# Side-chain choices in a nanobody against a plant SGNH esterase domain

A surface that mixes aromatic and aliphatic side chains with acidic residues and exposed backbone poses a chemical problem: a binder must cover the nonpolar patches without stranding polar groups away from water. Here that surface was formed by helices and loops of an SGNH hydrolase-type esterase domain-containing protein from flowering plants (Mesangiospermae), and the binder was a 126-residue nanobody. All structures and binding effects below were model predictions, and experiments might show something different.

Target sequence: MVGPGRPQIVLFGSSIVQYSFSDGGWGATLANIYSRTADVILRGYAGWNSRSALRVLNQVFPKDAVIQPSLVIVYFGGNDSVPPHPSGQGPHVPLSEFTENMRKIGEHLLSLSDKTRVIFLTPPPMNERQIQLVFGDAMKGRSNELCRPYAEALLSLCREINVKGIDLWSAIQQQDDWLNTCFTDGIHFTAKASEIVVKEILKVLREADWKPSLHRKSLPVEFPFDSGLPNSPRHSDLELSRNKKLEPRL

Starting nanobody: QVQLQESGGGLVQAGGSLRLSCAASGSLFNVLMMGWYRQAPGKEREFVAGIFFGGMISYADSVKGRFTISRDNAKNTVYLQMNSLKPEDTAVYYCAVRKFTVTKTSSGPTGGIDYWGQGTQVTVSS

Predicted complex (target, then binder):
């Protein structure tokens, strides 16, 4: 572990999370925004569903870790909503199981520490025609009709377990011409859609009444002598930087 | 930045089998698809089989049931097992990689391919 510790913001999810660190992606943009105040950690697993996530949850987020995350942003659900294949293969998870899996994930994450916060992202909408043209049979059966209930169930779950939910389903559809501007392949985000995701996340971080705050402007830089004044380092601040546990060590 | 090296092509009698390999190296992050295309003389390059992100597999209708695509992640190698070969399978077979980027928008199977191999000839004699 590098030190000194900063708040950890973990991005946990499927391909939309895994690819978010692409140039102009929403995870990379968050890492840039928090570049002096938090560590943004990528845990994206393309193709995974809530069942896969639950299976490894204790390994990715062990309860006995010395440093616990300050925030976990979670995305699963798009893959879960794909209809069952007759062979039993594929990523389908029934809606009731998906909801219970996400409950277990949320409850586990909240139990990691009293300062760990959780945001769930709903499944976004998709461009079904583009999916067919780009992926053919590999992604057959994905539809907005089948996916919408998963987004709705997740929002209801967030209210029930007191986790912040971001309704990407609605937010993306509010953009003019979103079908043609928000997807690179019908599933994964363009820069335009990535900006929406960042905006929604930053809104939650700004408006949450969390103590301590995770708003970027409320977080200190990790070295007291580096208060944003590039020509005024103070060595006495280094001598006073003892571990009073004012913040969780990352 | 990605290099693709096909191997395993050759001449085979109708009904025979061949196994193609594609060894990939270089910047193999953000890969959405690795797979195979083919081009017969005088024809356009067409999709044969692909492994997409998350392990999802697709085949062209003309090869379903006869061809099997697989991947060895440790070797970054994709294989195409071709059984029950027909003279109409005669073509140059190309390995292909599609990567994700936020600026690329695609609406077709060949328009989004970022890297192609050099090709390997498959000839099926009657």
């Amino acid at each position: 572990m590098v030190g000194p510790g900063r708040p950890q913001i973990v991005l946990f999810g499927s391909s939309i999370v895994q690819y978010s660190f692409s140039d102009g992606g929403w995870g990379a943009t968050l890492a840039n925004i928090y570049s002096r105040t938090a560590d943004v950690i990528l845990r994206g697993y393309a193709g995974w569903n809530s069942r896969s996530a639950l299976r490894v949850l204790n390994q990715v987020f062990p309860k006995d870790a010395v440093i616990q995350p300050s925030l976990v942003i979670v995305y699963f659900g798009g893959n879960d909503s794909v209809p069952p294949h007759p062979s039993g293969q594929g990523p389908h998870v029934p809606l009731s199981e998906f909801t219970e899996n996400m409950r277990k994930i949320g409850e586990h994450l909240l139990s990691l520490s009293d300062k760990t916060r959780v945001i769930f992202l709903t499944p976004p909408p998709m461009n079904e025609r583009q999916i067919q043209l780009v992926f053919g049979d590999a992604m057959k059966g994905r539809s907005n009709e089948l996916c919408r209930p998963y987004a709705e169930a997740l929002l209801s779950l967030c209210r029930e377990i007191n986790v912040k939910g971001i309704d990407l389903w609605s937010a993306i559809q509010q953009q003019d011409d979103w079908l043609n501007t928000c997807f690179t392949d019908g599933i994964h985000f363009t820069a335009k859609a990535s900006e929406i995701v960042v905006k929604e996340i930053l809104k939650v971080l700004r408006e949450a009444d969390w103590k301590p705050s995770l708003h970027r402007k409320s977080l200190p830089v990790e070295f007291p002598f580096d208060s944003g004044l590039p020509n005024s380092p103070r060595h006495s601040d280094l001598e006073l930087s003892r571990n009073k546990k004012l913040e969780p060590r990352l | 930045q990605v290099q693709l090296q096909e191997s395993g092509g050759g001449l085979v009698q109708a009904g025979g089998s061949l196994r193609l390999s594609c060894a990939a190296s270089g910047s193999l992050f953000n890969v959405l698809m690795m797979g195979w295309y083919r081009q017969a003389p005088g024809k356009e390059r067409e999709f044969v089989a692909g492994i997409f992100f998350g392990g999802m597999i697709s085949y062209a209708d003309s090869v379903k049931g006869r061809f099997t695509i697989s991947r060895d992640n440790a070797k970054n190698t994709v294989y195409l097992q071709m059984n029950s070969l027909k003279p109409e399978d005669t073509a140059v077979y190309y390995c292909a990689v599609r990567k994700f980027t936020v600026t690329k928008t695609s609406s077709g199977p060949t328009g989004g391919i970022d890297y192609w191999g050099q090709g390997t000839q498959v000839t099926v004699s009657s």

Residues were numbered sequentially along each chain, without an antibody numbering scheme. At the start, the binder's CDR1 loop lay against target Tyr19 and Ser22, CDR2 against Phe135, Ala138 and Met139, and CDR3 along the stretch from Thr184 to Ala191. Every substitution was made in the binder, and each mutant was compared with the parent sequence, meaning the best design up to that point.

## 1. p.Gly108Asp

The substitution p.Gly108Asp was predicted to stabilize the complex, and it entered the parent sequence. This CDR3 position only grazed target Leu133 and Val134, whether it held glycine or aspartate, so the contacts did not explain the gain. Replacing glycine restricts a backbone, which may have steadied the loop.

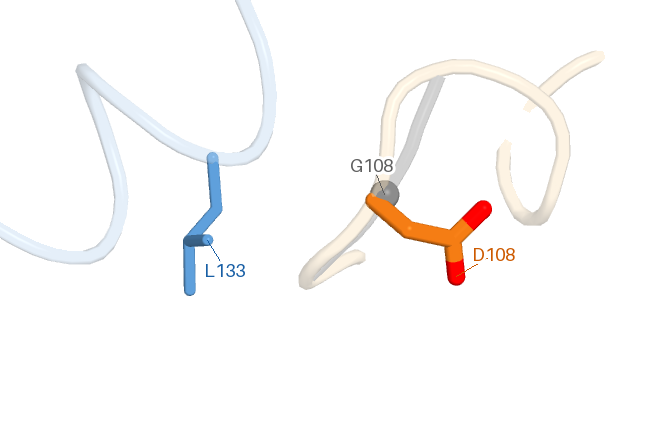
The p.Gly108Asp site beside target Leu133, with the old side chain gray, the new one orange and target residues blue, as in all close-ups. The close-ups each come from a single predicted structure, whose polar contacts are dashed; the text follows the consensus of the predictions, so the two can differ.

## 2. p.Val102Phe + p.Ser106Leu + p.Ser107Leu

The mutant p.Val102Phe + p.Ser106Leu + p.Ser107Leu was predicted to bind far worse and was discarded. In CDR3, Val102 had rested against target Gly24, Thr190 and Ala191, with a backbone-to-backbone hydrogen bond to Ala191. Phenylalanine reached Ser22, Gly25 and Phe189 but lost that bond. Binder Leu106 gained contact with target Val134 while losing the backbone hydrogen bond to Gln130, and position 107 stayed peripheral. The lost bonds plausibly outweighed the added nonpolar surface, although no single substitution could be blamed.

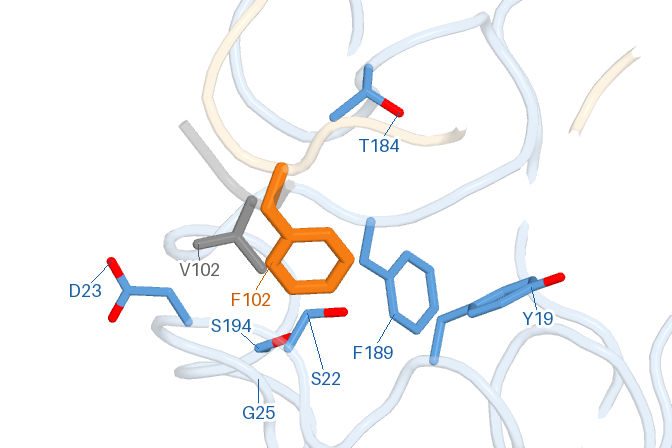
The p.Val102Phe site with target Tyr19, Ser22, Asp23, Gly25, Thr184, Phe189 and Ser194.

## 3. p.Ser106Ile

With p.Ser106Ile, predicted affinity rose sharply, and the mutant became the parent sequence. Isoleucine kept the backbone hydrogen bonds that serine had made to target Gln130 and Thr184, and added nonpolar contact with Val134. Binder Pro109 also settled against target Leu133. The gain probably came from covering this hydrophobic helix face at no cost in hydrogen bonding.

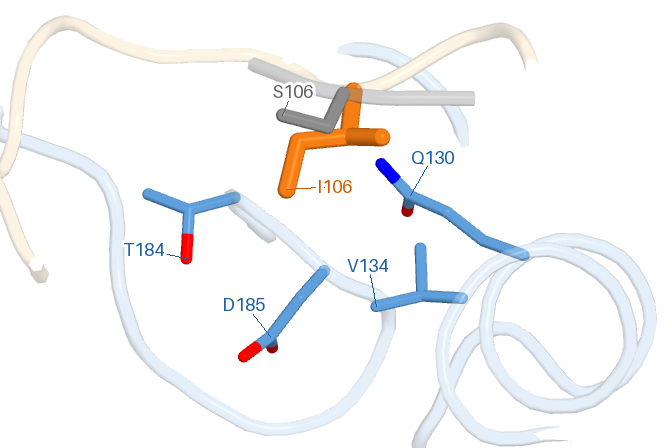
The p.Ser106Ile site with target Gln130, Val134, Thr184 and Asp185.

## 4. p.Val102Tyr + p.Thr105Val + p.Ile106Leu

The calculation strongly disfavored p.Val102Tyr + p.Thr105Val + p.Ile106Leu, so the parent sequence stood. Binder Tyr102 touched more of the target and hydrogen-bonded to the Tyr19 backbone but, like phenylalanine, gave up the bond to Ala191. Position 105 remained marginal. Leu106 preserved isoleucine's contacts, yet binder Pro109 left target Leu133. The effects could not be separated, but the recurring loss at Ala191 suggested that a ring at 102 displaced the backbone.

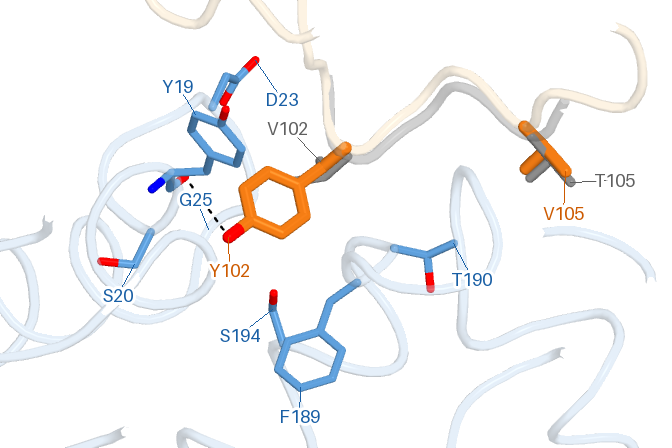
The p.Val102Tyr and p.Thr105Val sites with target Tyr19, Ser20, Asp23, Gly25, Phe189, Thr190 and Ser194.

## 5. p.Met56Trp

Predicted affinity was essentially unchanged by p.Met56Trp, which was not retained. In CDR2, methionine had lain against target Ala138 and Met139. The larger indole kept Met139 and exchanged Ala138 for Asn79 and Pro91. The position apparently had room for bulk but offered no reward for it.

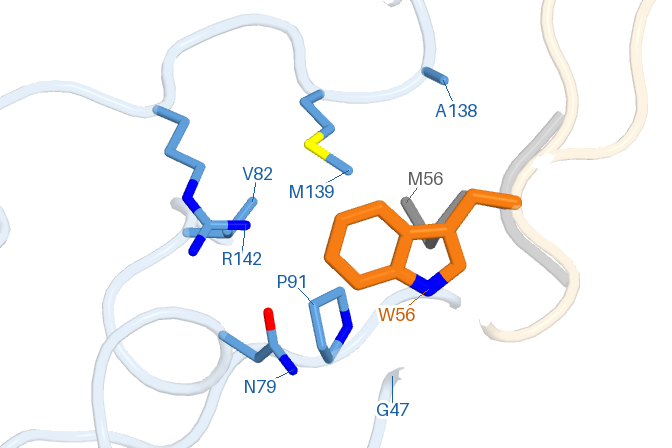
The p.Met56Trp site with target Gly47, Asn79, Val82, Pro91, Ala138, Met139 and Arg142.

## 6. p.Ser58Gly

The substitution p.Ser58Gly was neutral in the calculation, and serine stayed. This CDR2 residue had hydrogen-bonded to the backbone of target Phe135 and Asp137 and touched Ala138. Glycine lost those bonds, but the backbone of binder Tyr59 formed one to Asp137, perhaps compensating. Surface hydrogen bonds also compete with water and often contribute little net stability.

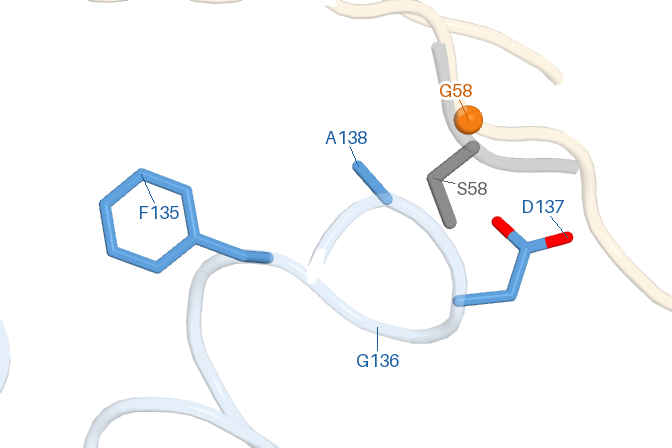
The p.Ser58Gly site with target Phe135, Gly136, Asp137 and Ala138.

## 7. p.Phe52Tyr

The mutant p.Phe52Tyr was predicted to bind about as well as the parent sequence and was set aside. The CDR2 ring still met target Phe135 and Ala138, and tyrosine added a hydrogen bond to the Val134 backbone. That bond may merely have repaid the cost of removing water from the hydroxyl.

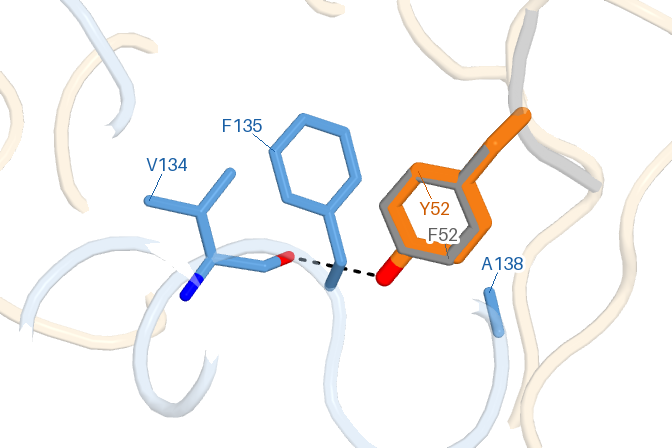
The p.Phe52Tyr site with target Val134, Phe135 and Ala138.

## 8. p.Val31Tyr + p.Ser58Ala + p.Asp108Phe

Together, p.Val31Tyr + p.Ser58Ala + p.Asp108Phe were predicted to destabilize the complex severely, and none was kept. In CDR1, the Val31 backbone had hydrogen-bonded to target Tyr19, whereas tyrosine made no lasting contact. Binder Ala58 lay against target Asp137 and Ala138 without serine's hydrogen bonds, and Phe108 only brushed Leu133. Since glycine had been tolerated at 58, the likelier causes were the lost CDR1 contact or an exposed hydrophobic ring replacing the aspartate.

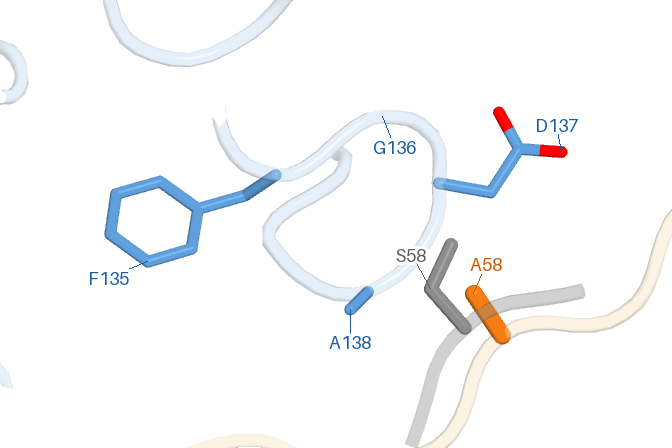
The p.Ser58Ala site with target Phe135, Gly136, Asp137 and Ala138.

## 9. p.Val102Ser

On its own, p.Val102Ser was expected to hurt binding, and valine was retained. Serine preserved the backbone bond to target Ala191 and added a hydrogen bond to the Asp23 backbone, but it no longer fitted against Gly24 and Ala191. Binder Asn30 also lost its bond to target Ser22. Taken with the aromatic variants, this suggested a niche that needed nonpolar filling but had limited room.

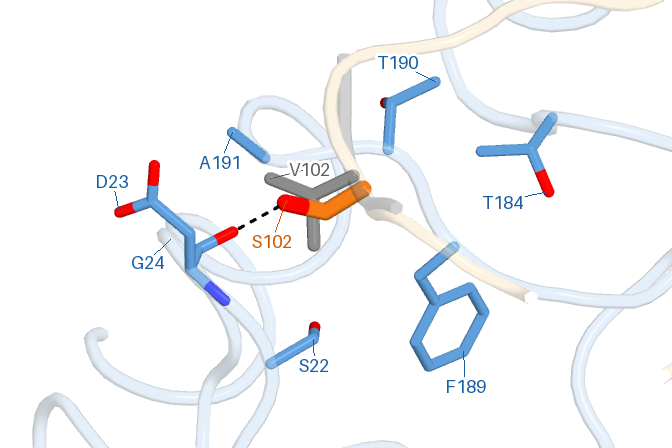
The p.Val102Ser site with target Ser22, Asp23, Gly24, Thr184, Phe189, Thr190 and Ala191.

## 10. p.Ile106Thr

Predicted affinity fell steeply with p.Ile106Thr, which was dropped. Threonine kept the backbone bonds to target Gln130 and Thr184 and still touched Val134, but binder Pro109 lost contact with target Leu133. Both side chains are β-branched, so branching alone seemed insufficient. Isoleucine's larger, wholly nonpolar surface probably mattered, and among the residues tried here, only isoleucine was accompanied by the Pro109 contact.

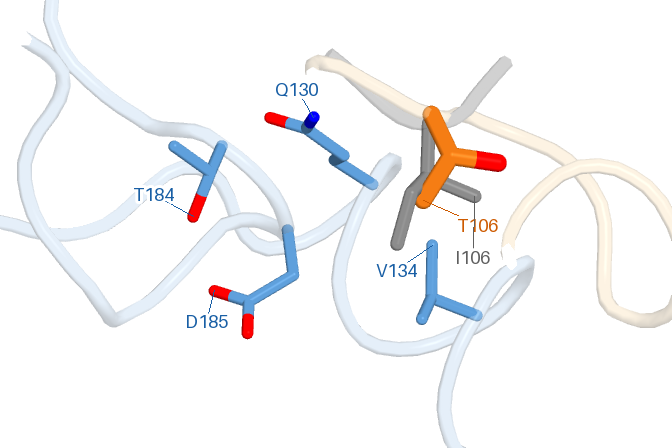
The p.Ile106Thr site with target Gln130, Val134, Thr184 and Asp185.

## 11. p.Arg98Leu + p.Phe100Leu + p.Thr101Ser

The CDR3 mutant p.Arg98Leu + p.Phe100Leu + p.Thr101Ser was predicted to bind much worse, leaving the parent sequence unchanged. Binder Phe100 had spanned target Tyr19, Ser22, Thr184 and His188, while leucine reached only Tyr19 and His188. Positions 98 and 101 hardly met the target before or after. Loss of the broad ring was the most visible explanation, although removing the arginine's charge could also have contributed.

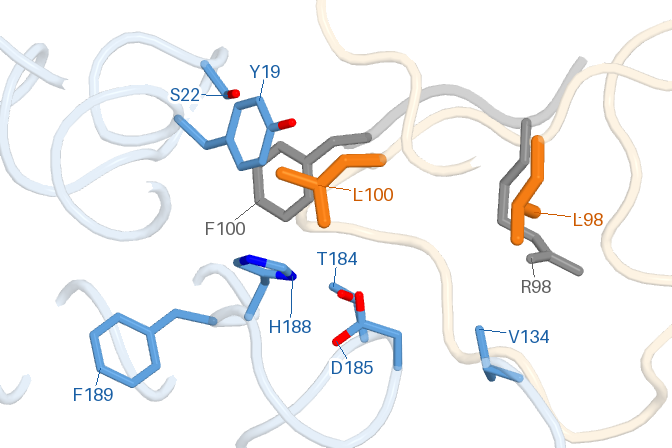
The p.Phe100Leu and p.Arg98Leu sites with target Tyr19, Ser22, Val134, Thr184, Asp185, His188 and Phe189.

## 12. p.Phe53Tyr + p.Phe100Tyr + p.Thr101Ser

The calculation favored p.Phe53Tyr + p.Phe100Tyr + p.Thr101Ser, and all three entered the parent sequence. In CDR2, Tyr53 kept phenylalanine's contacts with target Ser15, Ala46, Phe135, Met139 and His188, and added Gly47. Binder Tyr100 still met target Tyr19, Ser22 and His188, but traded Thr184 for Phe189 and hydrogen-bonded to that residue's backbone. Ser101 remained peripheral. Keeping both rings while adding a polar anchor plausibly helped, but the credit could not be divided.

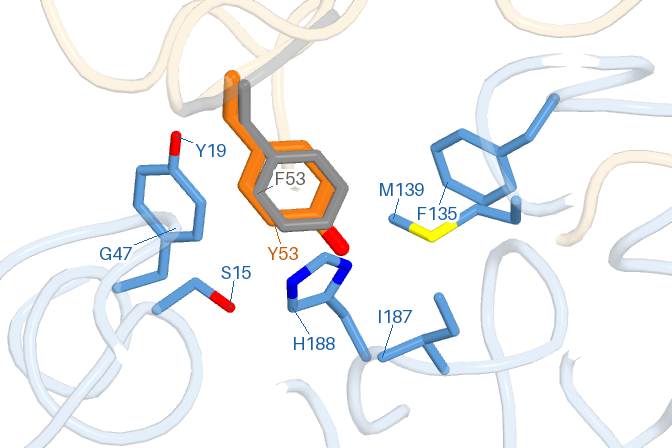
The p.Phe53Tyr site with target Ser15, Tyr19, Gly47, Phe135, Met139, Ile187 and His188.

## 13. p.Gly54Gln + p.Met56Gly + p.Arg98Phe

The combination p.Gly54Gln + p.Met56Gly + p.Arg98Phe was predicted to destabilize the complex and was not adopted. Binder Gln54, replacing a glycine with little contact, bonded to the backbone of target Ala138 and touched Met139, while Phe98 leaned on Val134. However, Gly56 gave up methionine's contact with Met139, and binder Ser58 lost its hold on target Phe135 and Ala138. Moving a glycine within CDR2 may have reshaped the loop, though no substitution was isolated.

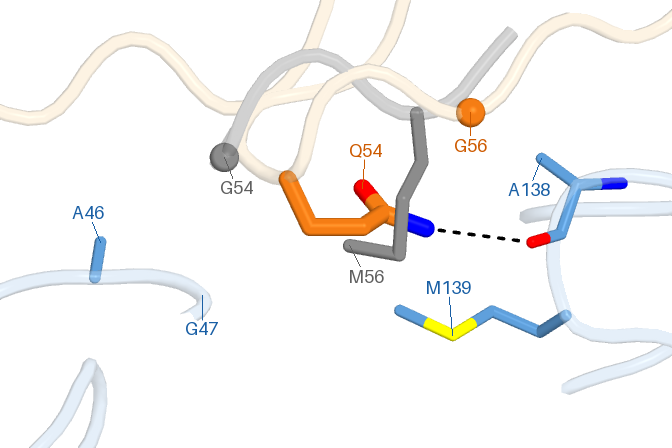
The p.Gly54Gln and p.Met56Gly sites with target Ala46, Gly47, Ala138 and Met139.

## 14. p.Phe52Val

The substitution p.Phe52Val was expected neither to help nor to hurt, and phenylalanine stayed. Valine retained contact with target Phe135 and Ala138 but lost Val134, which binder Arg98 now covered. With tyrosine also tolerated, position 52 appeared indifferent to size across this range.

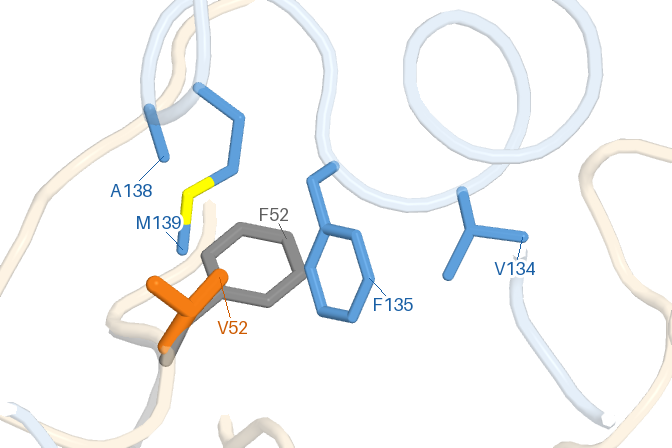
The p.Phe52Val site with target Val134, Phe135, Ala138 and Met139.

## 15. p.Tyr53Arg

A large fall in predicted affinity followed p.Tyr53Arg, so tyrosine was kept. Arginine touched only target Tyr19 and Ala46, abandoning Ser15, Gly47, Phe135, Met139 and His188. A flexible, charged side chain with no acidic partner was probably a poor match for a pocket that either aromatic ring had filled.

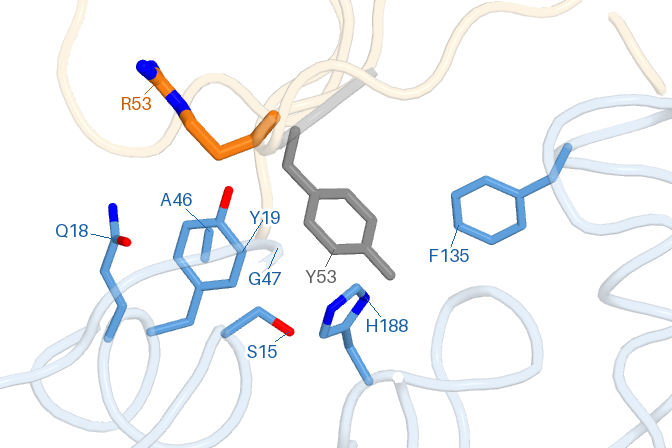
The p.Tyr53Arg site with target Ser15, Gln18, Tyr19, Ala46, Gly47, Phe135 and His188.

## 16. p.Asp108Glu

The mutant p.Asp108Glu was on a par with the parent sequence in the calculation and was not carried forward. Both acids only skimmed target Leu133. An extra methylene seemed unimportant, as would be expected for a side chain facing mostly solvent.

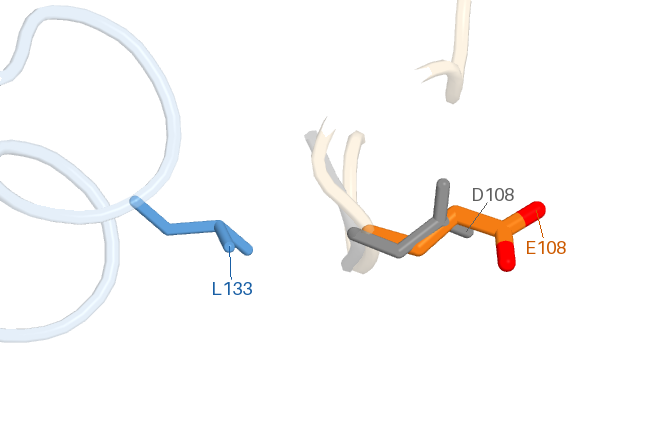
The p.Asp108Glu site beside target Leu133.

## What this target wanted from a binder

The best design carried p.Phe53Tyr + p.Phe100Tyr + p.Thr101Ser + p.Ser106Ile + p.Gly108Asp. It was predicted to bind far better than the starting nanobody, with a confidently modelled interface.

Final nanobody: QVQLQESGGGLVQAGGSLRLSCAASGSLFNVLMMGWYRQAPGKEREFVAGIFYGGMISYADSVKGRFTISRDNAKNTVYLQMNSLKPEDTAVYYCAVRKYSVTKTISDPTGGIDYWGQGTQVTVSS

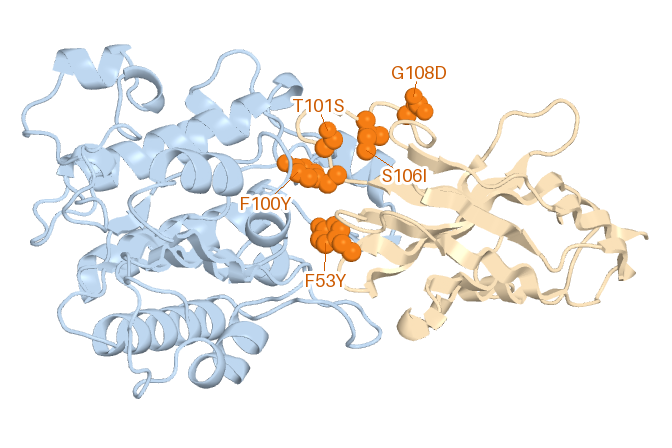
The final complex, with the target pale blue, the binder pale orange and side chains that differ from the start shown as orange spheres.

The predictions favored aromatic rings at binder positions 53 and 100, on the target surface around Phe135, Met139, His188 and Tyr19, with tyrosines preferred in combination. Position 102 did best with a compact nonpolar valine that preserved the backbone bond to target Ala191. Position 106 did best with isoleucine against target Val134. An acid suited position 108, for reasons the contacts left open.

Binder positions 52, 56 and 58 tolerated the single substitutions tried, without predicted gain. The CDR1 contacts with target Tyr19 and Ser22 persisted in the final model, as did the salt bridge from framework Lys64 to target Asp137, but their separate contributions were untested.

The calculations argued against arginine at 53 and small polar residues at 102 or 106. Less directly, since these appeared only in combinations, they also argued against leucine at 100 and bulky rings at 31, 102 or 108. Overall, they favored nonpolar side chains that fitted their niches while leaving the backbone hydrogen bonds intact.